# Refining a nanobody against the ribonuclease P protein

The starting design was a 115-residue nanobody modelled against a loop-rich face of the ribonuclease P protein component from *Spirochaeta thermophila*. Every binding outcome here came from a predicted interface, so neither structures nor results were measured.

Target sequence: MKRSLTKKERLARPKDIQRLFLEGRKVRVKGAGLTFIENGRDYCRILFVVPRSIKSKVERNRLKRVARECVRLQKDLLPPGYDLALILFPGDYLYEARMEQFRSLLKAAELVGEMDRIS

Starting nanobody: QVQLQESGGGLVQAGGSLRLSCAVSGITVSNAFMYWYRQAPGKQRELVAIIHPSGRIFYADSAKGRFTISRDNTKNTVYLQMDNLKPEDTAVYYCNAYVSGKNYWGQGTQVTVSS

Here is the predicted structure of the unmutated complex.
Amino acid sequence: MKRSLTKKERLARPKDIQRLFLEGRKVRVKGAGLTFIENGRDYCRILFVVPRSIKSKVERNRLKRVARECVRLQKDLLPPGYDLALILFPGDYLYEARMEQFRSLLKAAELVGEMDRIS
Amino acid sequence: QVQLQESGGGLVQAGGSLRLSCAVSGITVSNAFMYWYRQAPGKQRELVAIIHPSGRIFYADSAKGRFTISRDNTKNTVYLQMDNLKPEDTAVYYCNAYVSGKNYWGQGTQVTVSS
Repeated sequence: MKRSLTKKERLARPKDIQRLFLEGRKVRVKGAGLTFIENGRDYCRILFVVPRSIKSKVERNRLKRVARECVRLQKDLLPPGYDLALILFPGDYLYEARMEQFRSLLKAAELVGEMDRIS
Repeated sequence: QVQLQESGGGLVQAGGSLRLSCAVSGITVSNAFMYWYRQAPGKQRELVAIIHPSGRIFYADSAKGRFTISRDNTKNTVYLQMDNLKPEDTAVYYCNAYVSGKNYWGQGTQVTVSS
């Protein structure tokens, strides 16, 4: 099973990004935030956001890579049909903590099914 | 095994109503994201409505005010009540369930609205 983020899964058009931030719902956990809205499609589109306060190009690129990997490796947790913006705030977070931040955001957003009760 | 079976489609005159049903086995509908999609010939499949596990409901702009999604947890069934139907609502309507990283699709039911 391939875990990749394709070109169609990239949220890139300015009007779509504007709609997401103007009309979307926001949830936050320690170290990360998620803005999301239903997109009318049968797949998700994702934007990775880094705070403007982070000026270092190296650190900005690292945070985007970590965010992308957190979503890519856990793509099966995302229900279809959402535009999302994931923002990772700076901090001394290990990779596993970043993975958990994403899962906690999905739970806070009610974007998780309750399959654990069946198994 | 998980099965979704749509029913209730058919031919109806403009202004009429239809109620679609999606009978589900193998998963509990209240634990899943339940979707209605539709696809007209030569067009992209589009979202009509979502009911979330929490019960939160979303409607696409084309459906607002005319269509109602609901579920009956005792019958493990999801419905789409479609009122004031228009010729542009003509499409195959699909039920879809998403839970635990898996998508399950029904076979689709044809809705045809004559002018």

Numbering runs sequentially along each chain and follows no antibody scheme. The nanobody's Phe33 and Tyr35 in CDR1 and Tyr98 in CDR3 gathered around the target's Leu78–Pro80 loop. Its framework residues Tyr37, Arg45 and Leu47 met the target's Gly40–Asp42 loop. In CDR2, His52 hydrogen-bonded to target Tyr82 and Phe58 rested against target Glu38, while Val99 and Ser100 in CDR3 touched Met115 in the target's C-terminal tail.

All mutations were in the nanobody. Each variant was built from, and compared with, the parent sequence, meaning the best design up to that point.

## CDR2, CDR3 and the target's proline loop

The first variant was Ser54→Ile + Arg56→Tyr + Ser100→Lys. In CDR2, Ser54 grazed target Glu110 and Arg56 sat near the similarly charged target Arg25, while Ser100 lay against target Met115. With these mutations, predicted engagement was severely impaired. No reliable pose emerged, so contacts could not explain the loss.

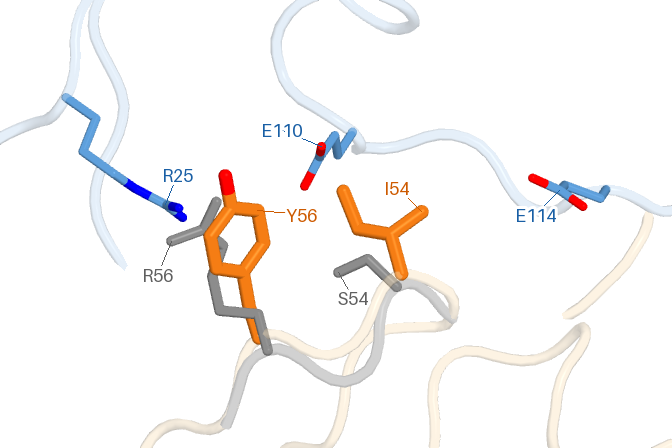
Arg56→Tyr and Ser54→Ile are overlaid on the parent's pose near target Arg25, Glu110 and Glu114, with old side chains gray, new ones orange and target residues blue. The close-ups each come from a single predicted structure, whose polar contacts are dashed; the discussion ignores those that don't recur across predictions.

Ser54→Ile + Tyr98→Lys paired the same CDR2 mutation with replacement of a tyrosine that covered target Leu78–Pro80 and hydrogen-bonded to the backbone of target Asp76 and Leu78. When introduced, the pair greatly weakened modelled binding and left the pose uncertain. A flexible, charged lysine was probably a poor substitute for a ring on this nonpolar surface.

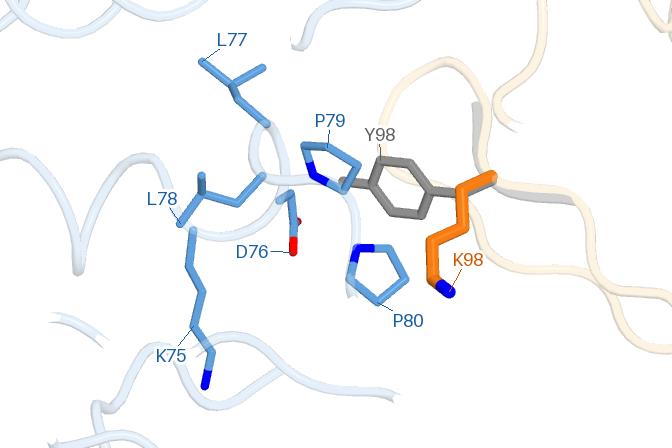
Tyr98→Lys is overlaid on the parent's pose beside target Lys75 through Pro80.

Pro53→Tyr + Tyr98→Gly changed that tyrosine again, along with a CDR2 proline that brushed target Val112 and Gly113. The model estimated sharply diminished binding, with no dependable pose. Glycine offered no side chain to cover the target's prolines, though added bulk at nanobody position 53 may also have hurt.

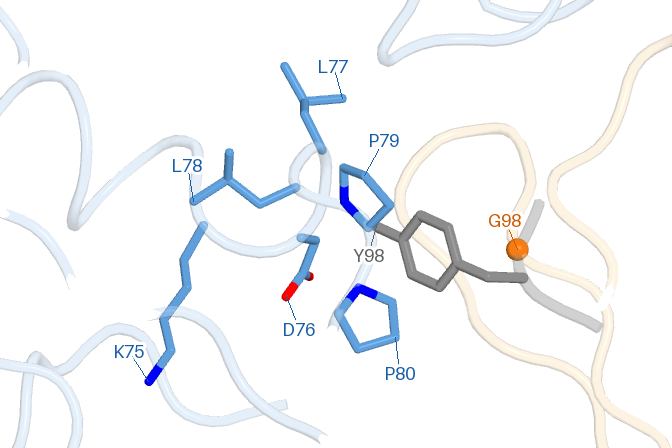
Tyr98→Gly is shown with target Lys75 through Pro80.

Arg56→Tyr + Ser100→Tyr replaced the arginine near target Arg25 and the serine against target Met115. Predicted binding was worse than that of the parent sequence. The nanobody could not be placed with confidence, leaving the cause open, but removing a possible charge repulsion was evidently not enough.

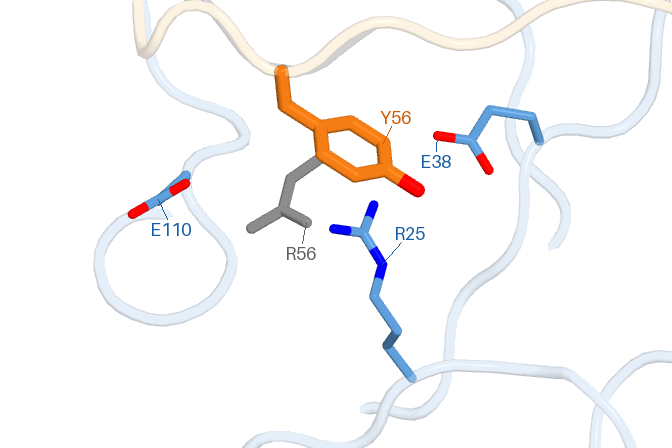
Arg56→Tyr is overlaid on the parent's pose near target Arg25, Glu38 and Glu110.

Phe58→His + Tyr98→Trp exchanged the rings lying against target Glu38 and the target's proline loop. Computationally, this variant bound more favorably and became the parent sequence. His58 kept the contact with target Glu38. Trp98 gave up the tyrosine's hydrogen bonds but covered target Leu77 as well as Leu78–Pro80. Its broader ring plausibly suited this nonpolar patch, although the more polar histidine beside a glutamate may have contributed.

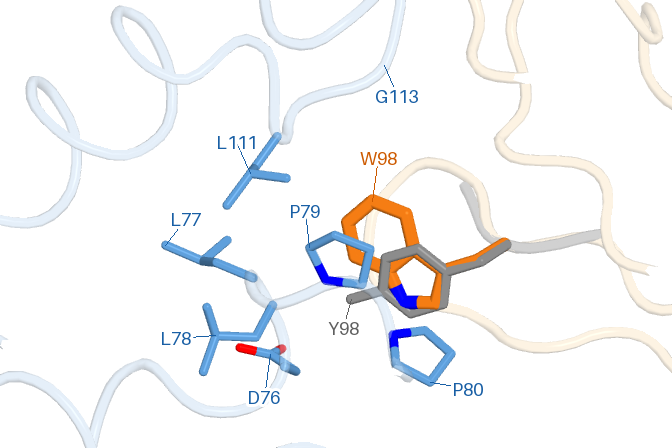
Tyr98→Trp is shown with target Asp76 through Pro80, Leu111 and Gly113.

Pro53→Leu + Ser54→Asn + His58→Phe altered CDR2's light contacts with target Val112, Gly113 and Glu110, and restored phenylalanine against target Glu38. Expected engagement was impaired. Leu53 and Phe58 made the same contacts as their predecessors, Asn54 gained a hydrogen bond to target Glu110, and Arg56 settled against target Arg25. However, Phe33 lost its packing against target Val112, suggesting that the new contacts came at the cost of neighboring fit.

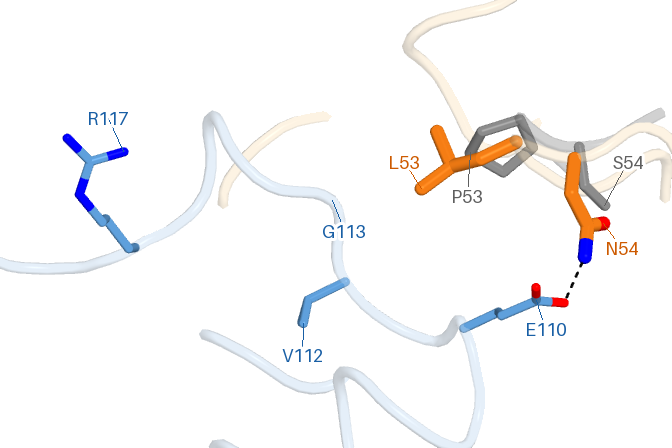
Pro53→Leu and Ser54→Asn are shown with target Glu110, Val112, Gly113 and Arg117.

## CDR1 and its neighbors

Phe33→Leu + Tyr35→Thr replaced two CDR1 rings. Phe33 contacted target Pro79, Leu111 and Val112, while Tyr35 lay against target Pro80 and hydrogen-bonded to its backbone. Together, the mutations greatly impaired predicted binding, and no trustworthy pose remained. Threonine was probably too short to reproduce the tyrosine's contacts, but this variant could not separate the two effects.

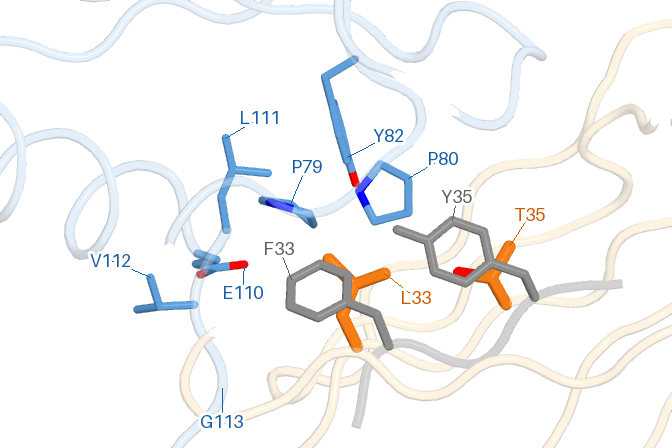
Phe33→Leu and Tyr35→Thr are shown with target Pro79, Pro80, Tyr82 and Glu110 through Gly113.

Phe33→Tyr + Ser100→His + Asn103→Ile added a hydroxyl to the same phenylalanine and changed two CDR3 residues. Ser100 now only skimmed target Met115 and Asp116, and Asn103 grazed target Pro80. The model estimated a large loss of binding. Crowding by larger side chains was possible, but there was no reliable pose in which to check.

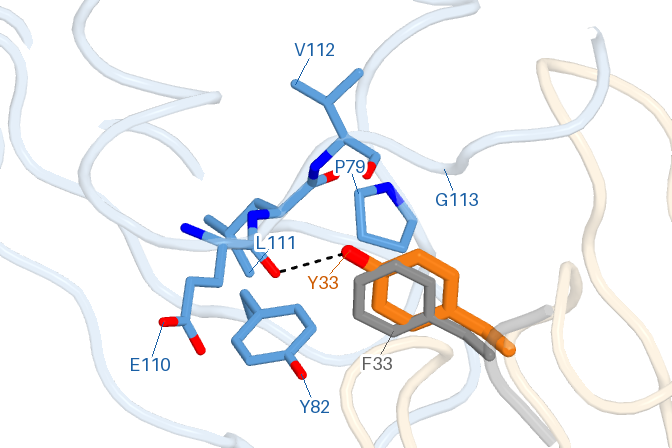
Phe33→Tyr is shown with target Pro79, Tyr82 and Glu110 through Gly113.

Asn31→Arg + Arg56→Tyr replaced a CDR1 asparagine resting on target Glu114 and the arginine near target Arg25, which in this parent also formed a salt bridge with target Glu38. Predicted binding was on par with the parent sequence, which was retained. Arg31 contacted target Glu114 and Asp116, making a backbone-to-backbone hydrogen bond with the former, and Tyr56 leaned on target Arg25. These gains may have roughly offset the lost salt bridge.

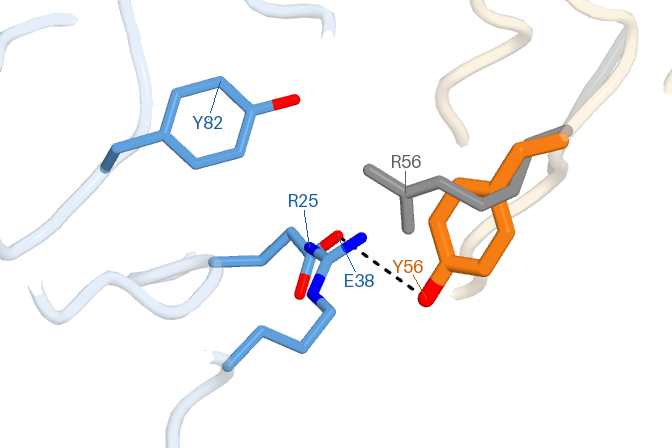
Arg56→Tyr is shown with target Arg25, Glu38 and Tyr82.

Asn31→Asp + Pro53→Ile changed the asparagine on target Glu114 and the proline near target Val112 and Gly113. Computationally, the variant bound less favorably than its parent. Both new residues made only glancing contacts, and Phe33 again lost its packing against target Val112. That loss had now accompanied two replacements of Pro53, suggesting that the rigid proline helped preserve the local fit.

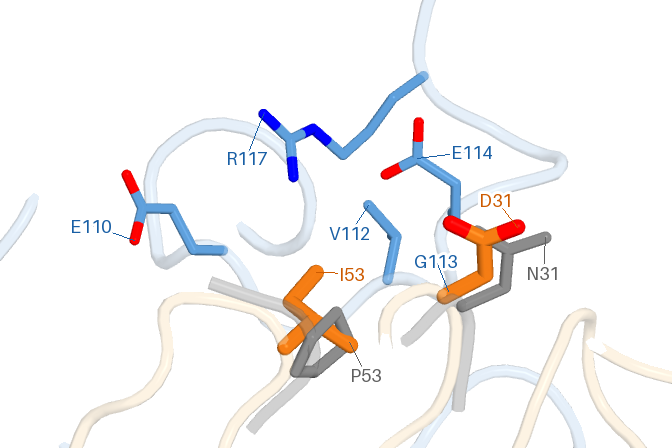
Pro53→Ile and Asn31→Asp are shown with target Glu110, Val112 through Glu114, and Arg117.

Arg56→Val + Trp98→Asn replaced the arginine paired with target Glu38 and the ring covering target Leu77–Pro80. Expected engagement fell steeply, and the pose was unresolved. As with lysine and glycine, the result suggested that nanobody position 98 needed a broad aromatic face, although losing the salt bridge could also have mattered.

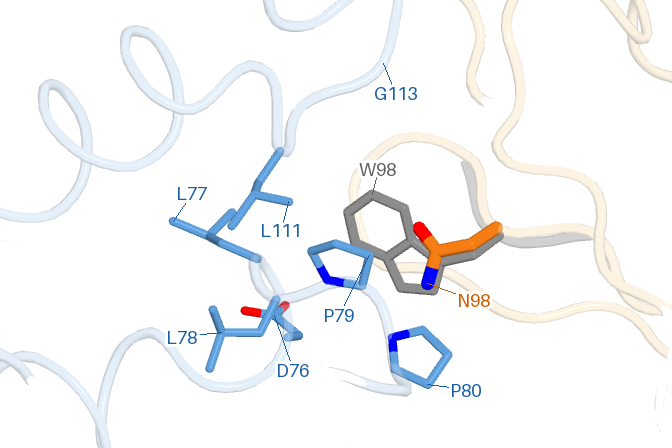
Trp98→Asn is overlaid on the parent's pose beside target Asp76 through Pro80, Leu111 and Gly113.

Phe33→Arg + Ile50→Ser + Arg56→Lys changed the ring against target Pro79, Leu111 and Val112, a CDR2 isoleucine lightly touching target Glu38 and Tyr82, and the salt-bridging arginine. Introducing them severely weakened modelled binding and gave no convincing pose. One likely cost was placing arginine's charge in the nonpolar site that Phe33 had occupied.

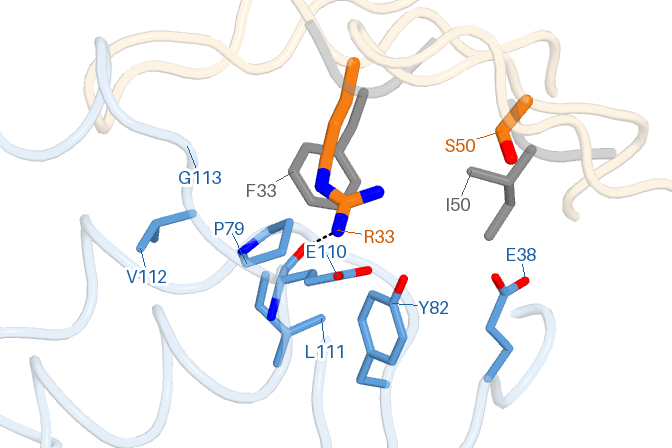
Phe33→Arg and Ile50→Ser are shown with target Glu38, Pro79, Tyr82 and Glu110 through Gly113.

Asn31→Asp + Phe33→Asp + Ser100→Arg put charges at that same site and at two positions bordering target Glu114–Asp116. The model estimated greatly diminished binding and could not settle on a pose. Charges of both signs at nanobody position 33 had now accompanied large losses, consistent with the cost of removing a charged group from water, though neither was tested alone.

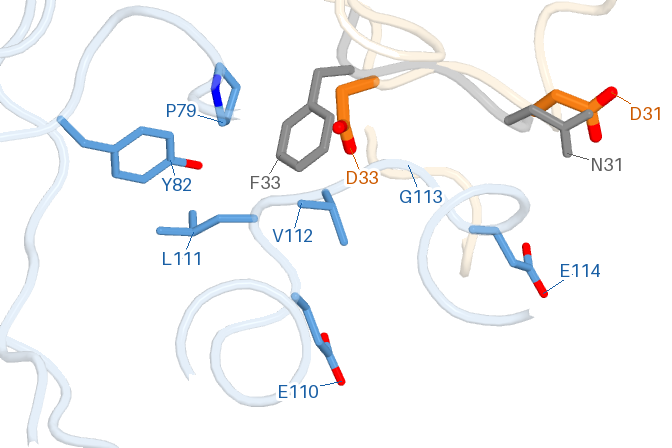
Phe33→Asp and Asn31→Asp are shown with target Pro79, Tyr82 and Glu110 through Glu114.

## Along the target's C-terminal tail

Val29→Ile + Val99→Ile enlarged one valine in CDR1 and another in CDR3, neither of which touched the target consistently in this parent. Predicted binding was better, and the variant became the parent sequence. Ile29 still lacked a stable contact, but Ile99 reached target Glu114 and Met115. The extra carbon probably closed a gap against the tail, though an indirect contribution from Ile29 remained possible.

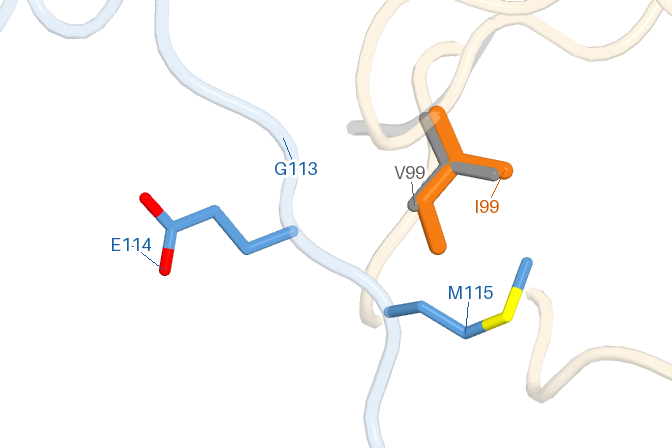
Val99→Ile is shown with target Gly113, Glu114 and Met115.

Ser54→Pro + Ile99→Leu + Tyr104→Asp changed that isoleucine, the serine grazing target Glu110, and a CDR3 tyrosine brushing target Met115. Computationally, this variant bound less favorably. Leu99 kept target Met115 but lost target Glu114, and neither Pro54 nor Asp104 made a lasting contact. Thinner coverage of the tail was the likely reason.

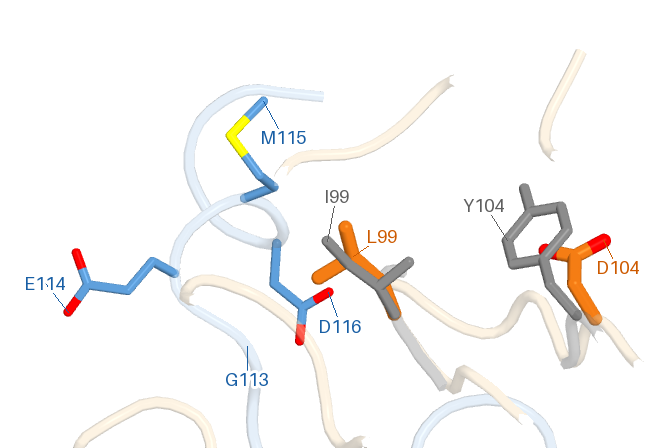
Ile99→Leu and Tyr104→Asp are shown with target Gly113 through Asp116.

In Asn31→Leu + Tyr35→Leu + Ile50→His, the outgoing asparagine skimmed target Gly113–Asp116, the tyrosine held target Pro80, and the isoleucine grazed target Glu38 and Tyr82. Predicted engagement was severely impaired, with no dependable pose. Both variants lacking Tyr35 had fared very poorly, suggesting that its combination of ring and hydroxyl was hard to replace.

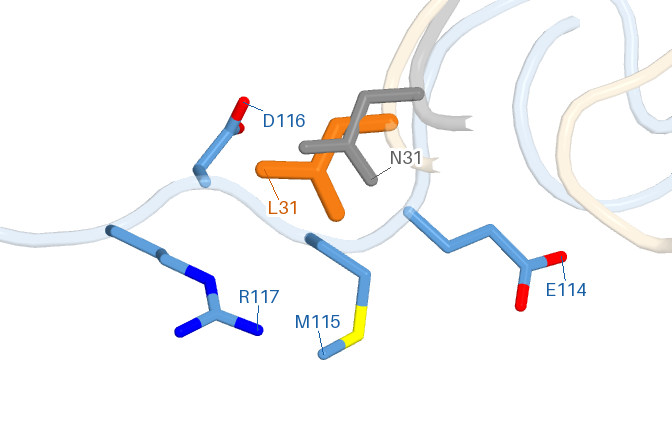
Asn31→Leu is shown with target Glu114 through Arg117.

Asn31→Asp + Phe33→Leu + His52→Lys replaced the same asparagine, the phenylalanine now contacting target Pro79, Tyr82 and Leu111–Gly113, and the histidine hydrogen-bonded to target Tyr82. When introduced together, these mutations improved predicted binding and were kept.

Asp31 hydrogen-bonded to the backbone of target Glu114 and Asp116 and lay against target Met115, despite the nearby negative charge of target Asp116. Leu33 made only light contacts, Lys52 rested against target Glu110, and Arg56 no longer sat close to target Arg25. A closer fit to the tail and a positive charge beside the glutamate may have outweighed the lost ring packing. Both CDR1 mutations had appeared in poorer variants, so their value probably depended on their companions.

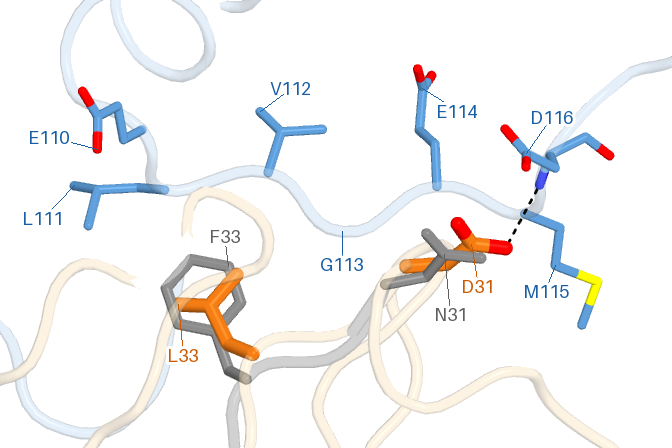
Phe33→Leu and Asn31→Asp are shown with target Glu110 through Asp116.

## The interface as a whole

That variant was the best overall, carrying Val29→Ile + Asn31→Asp + Phe33→Leu + His52→Lys + Phe58→His + Tyr98→Trp + Val99→Ile. Its predicted binding was far better than the starting design's, with moderate confidence in the modelled interface.

Final nanobody: QVQLQESGGGLVQAGGSLRLSCAVSGITISDALMYWYRQAPGKQRELVAIIKPSGRIHYADSAKGRFTISRDNTKNTVYLQMDNLKPEDTAVYYCNAWISGKNYWGQGTQVTVSS

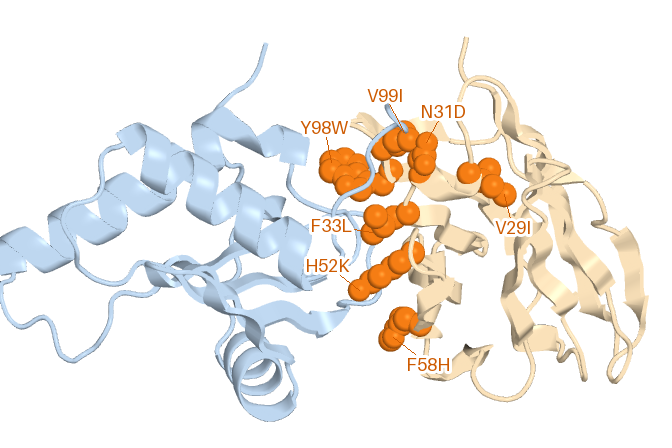
The final complex is shown with the target pale blue, the nanobody pale orange, and side chains that differ from the start as orange spheres.

The predictions favored aromatic cover for the target's Leu77–Pro80 stretch, supplied by nanobody Trp98 and Tyr35. Along the target's tail, they favored isoleucine at nanobody position 99 and backbone hydrogen bonds from Asp31. In the final CDR2, Lys52, Ser54 and Arg56 met target Glu110 through packing, a hydrogen bond and a salt bridge, respectively, while Ile50 lay against target Tyr82 and His58 against target Glu38. Framework Tyr37, Arg45, Leu47 and Trp105 held the target's Gly40–Asp42 loop, but were never varied.

Because mutations always came in groups, advice on single positions remains an inference. Within that limit, the predictions favored a nanobody that kept Pro53 and a nonpolar residue at position 33. They argued against a charge at 33, loss of the tyrosine at 35, and small or charged replacements for the ring at 98.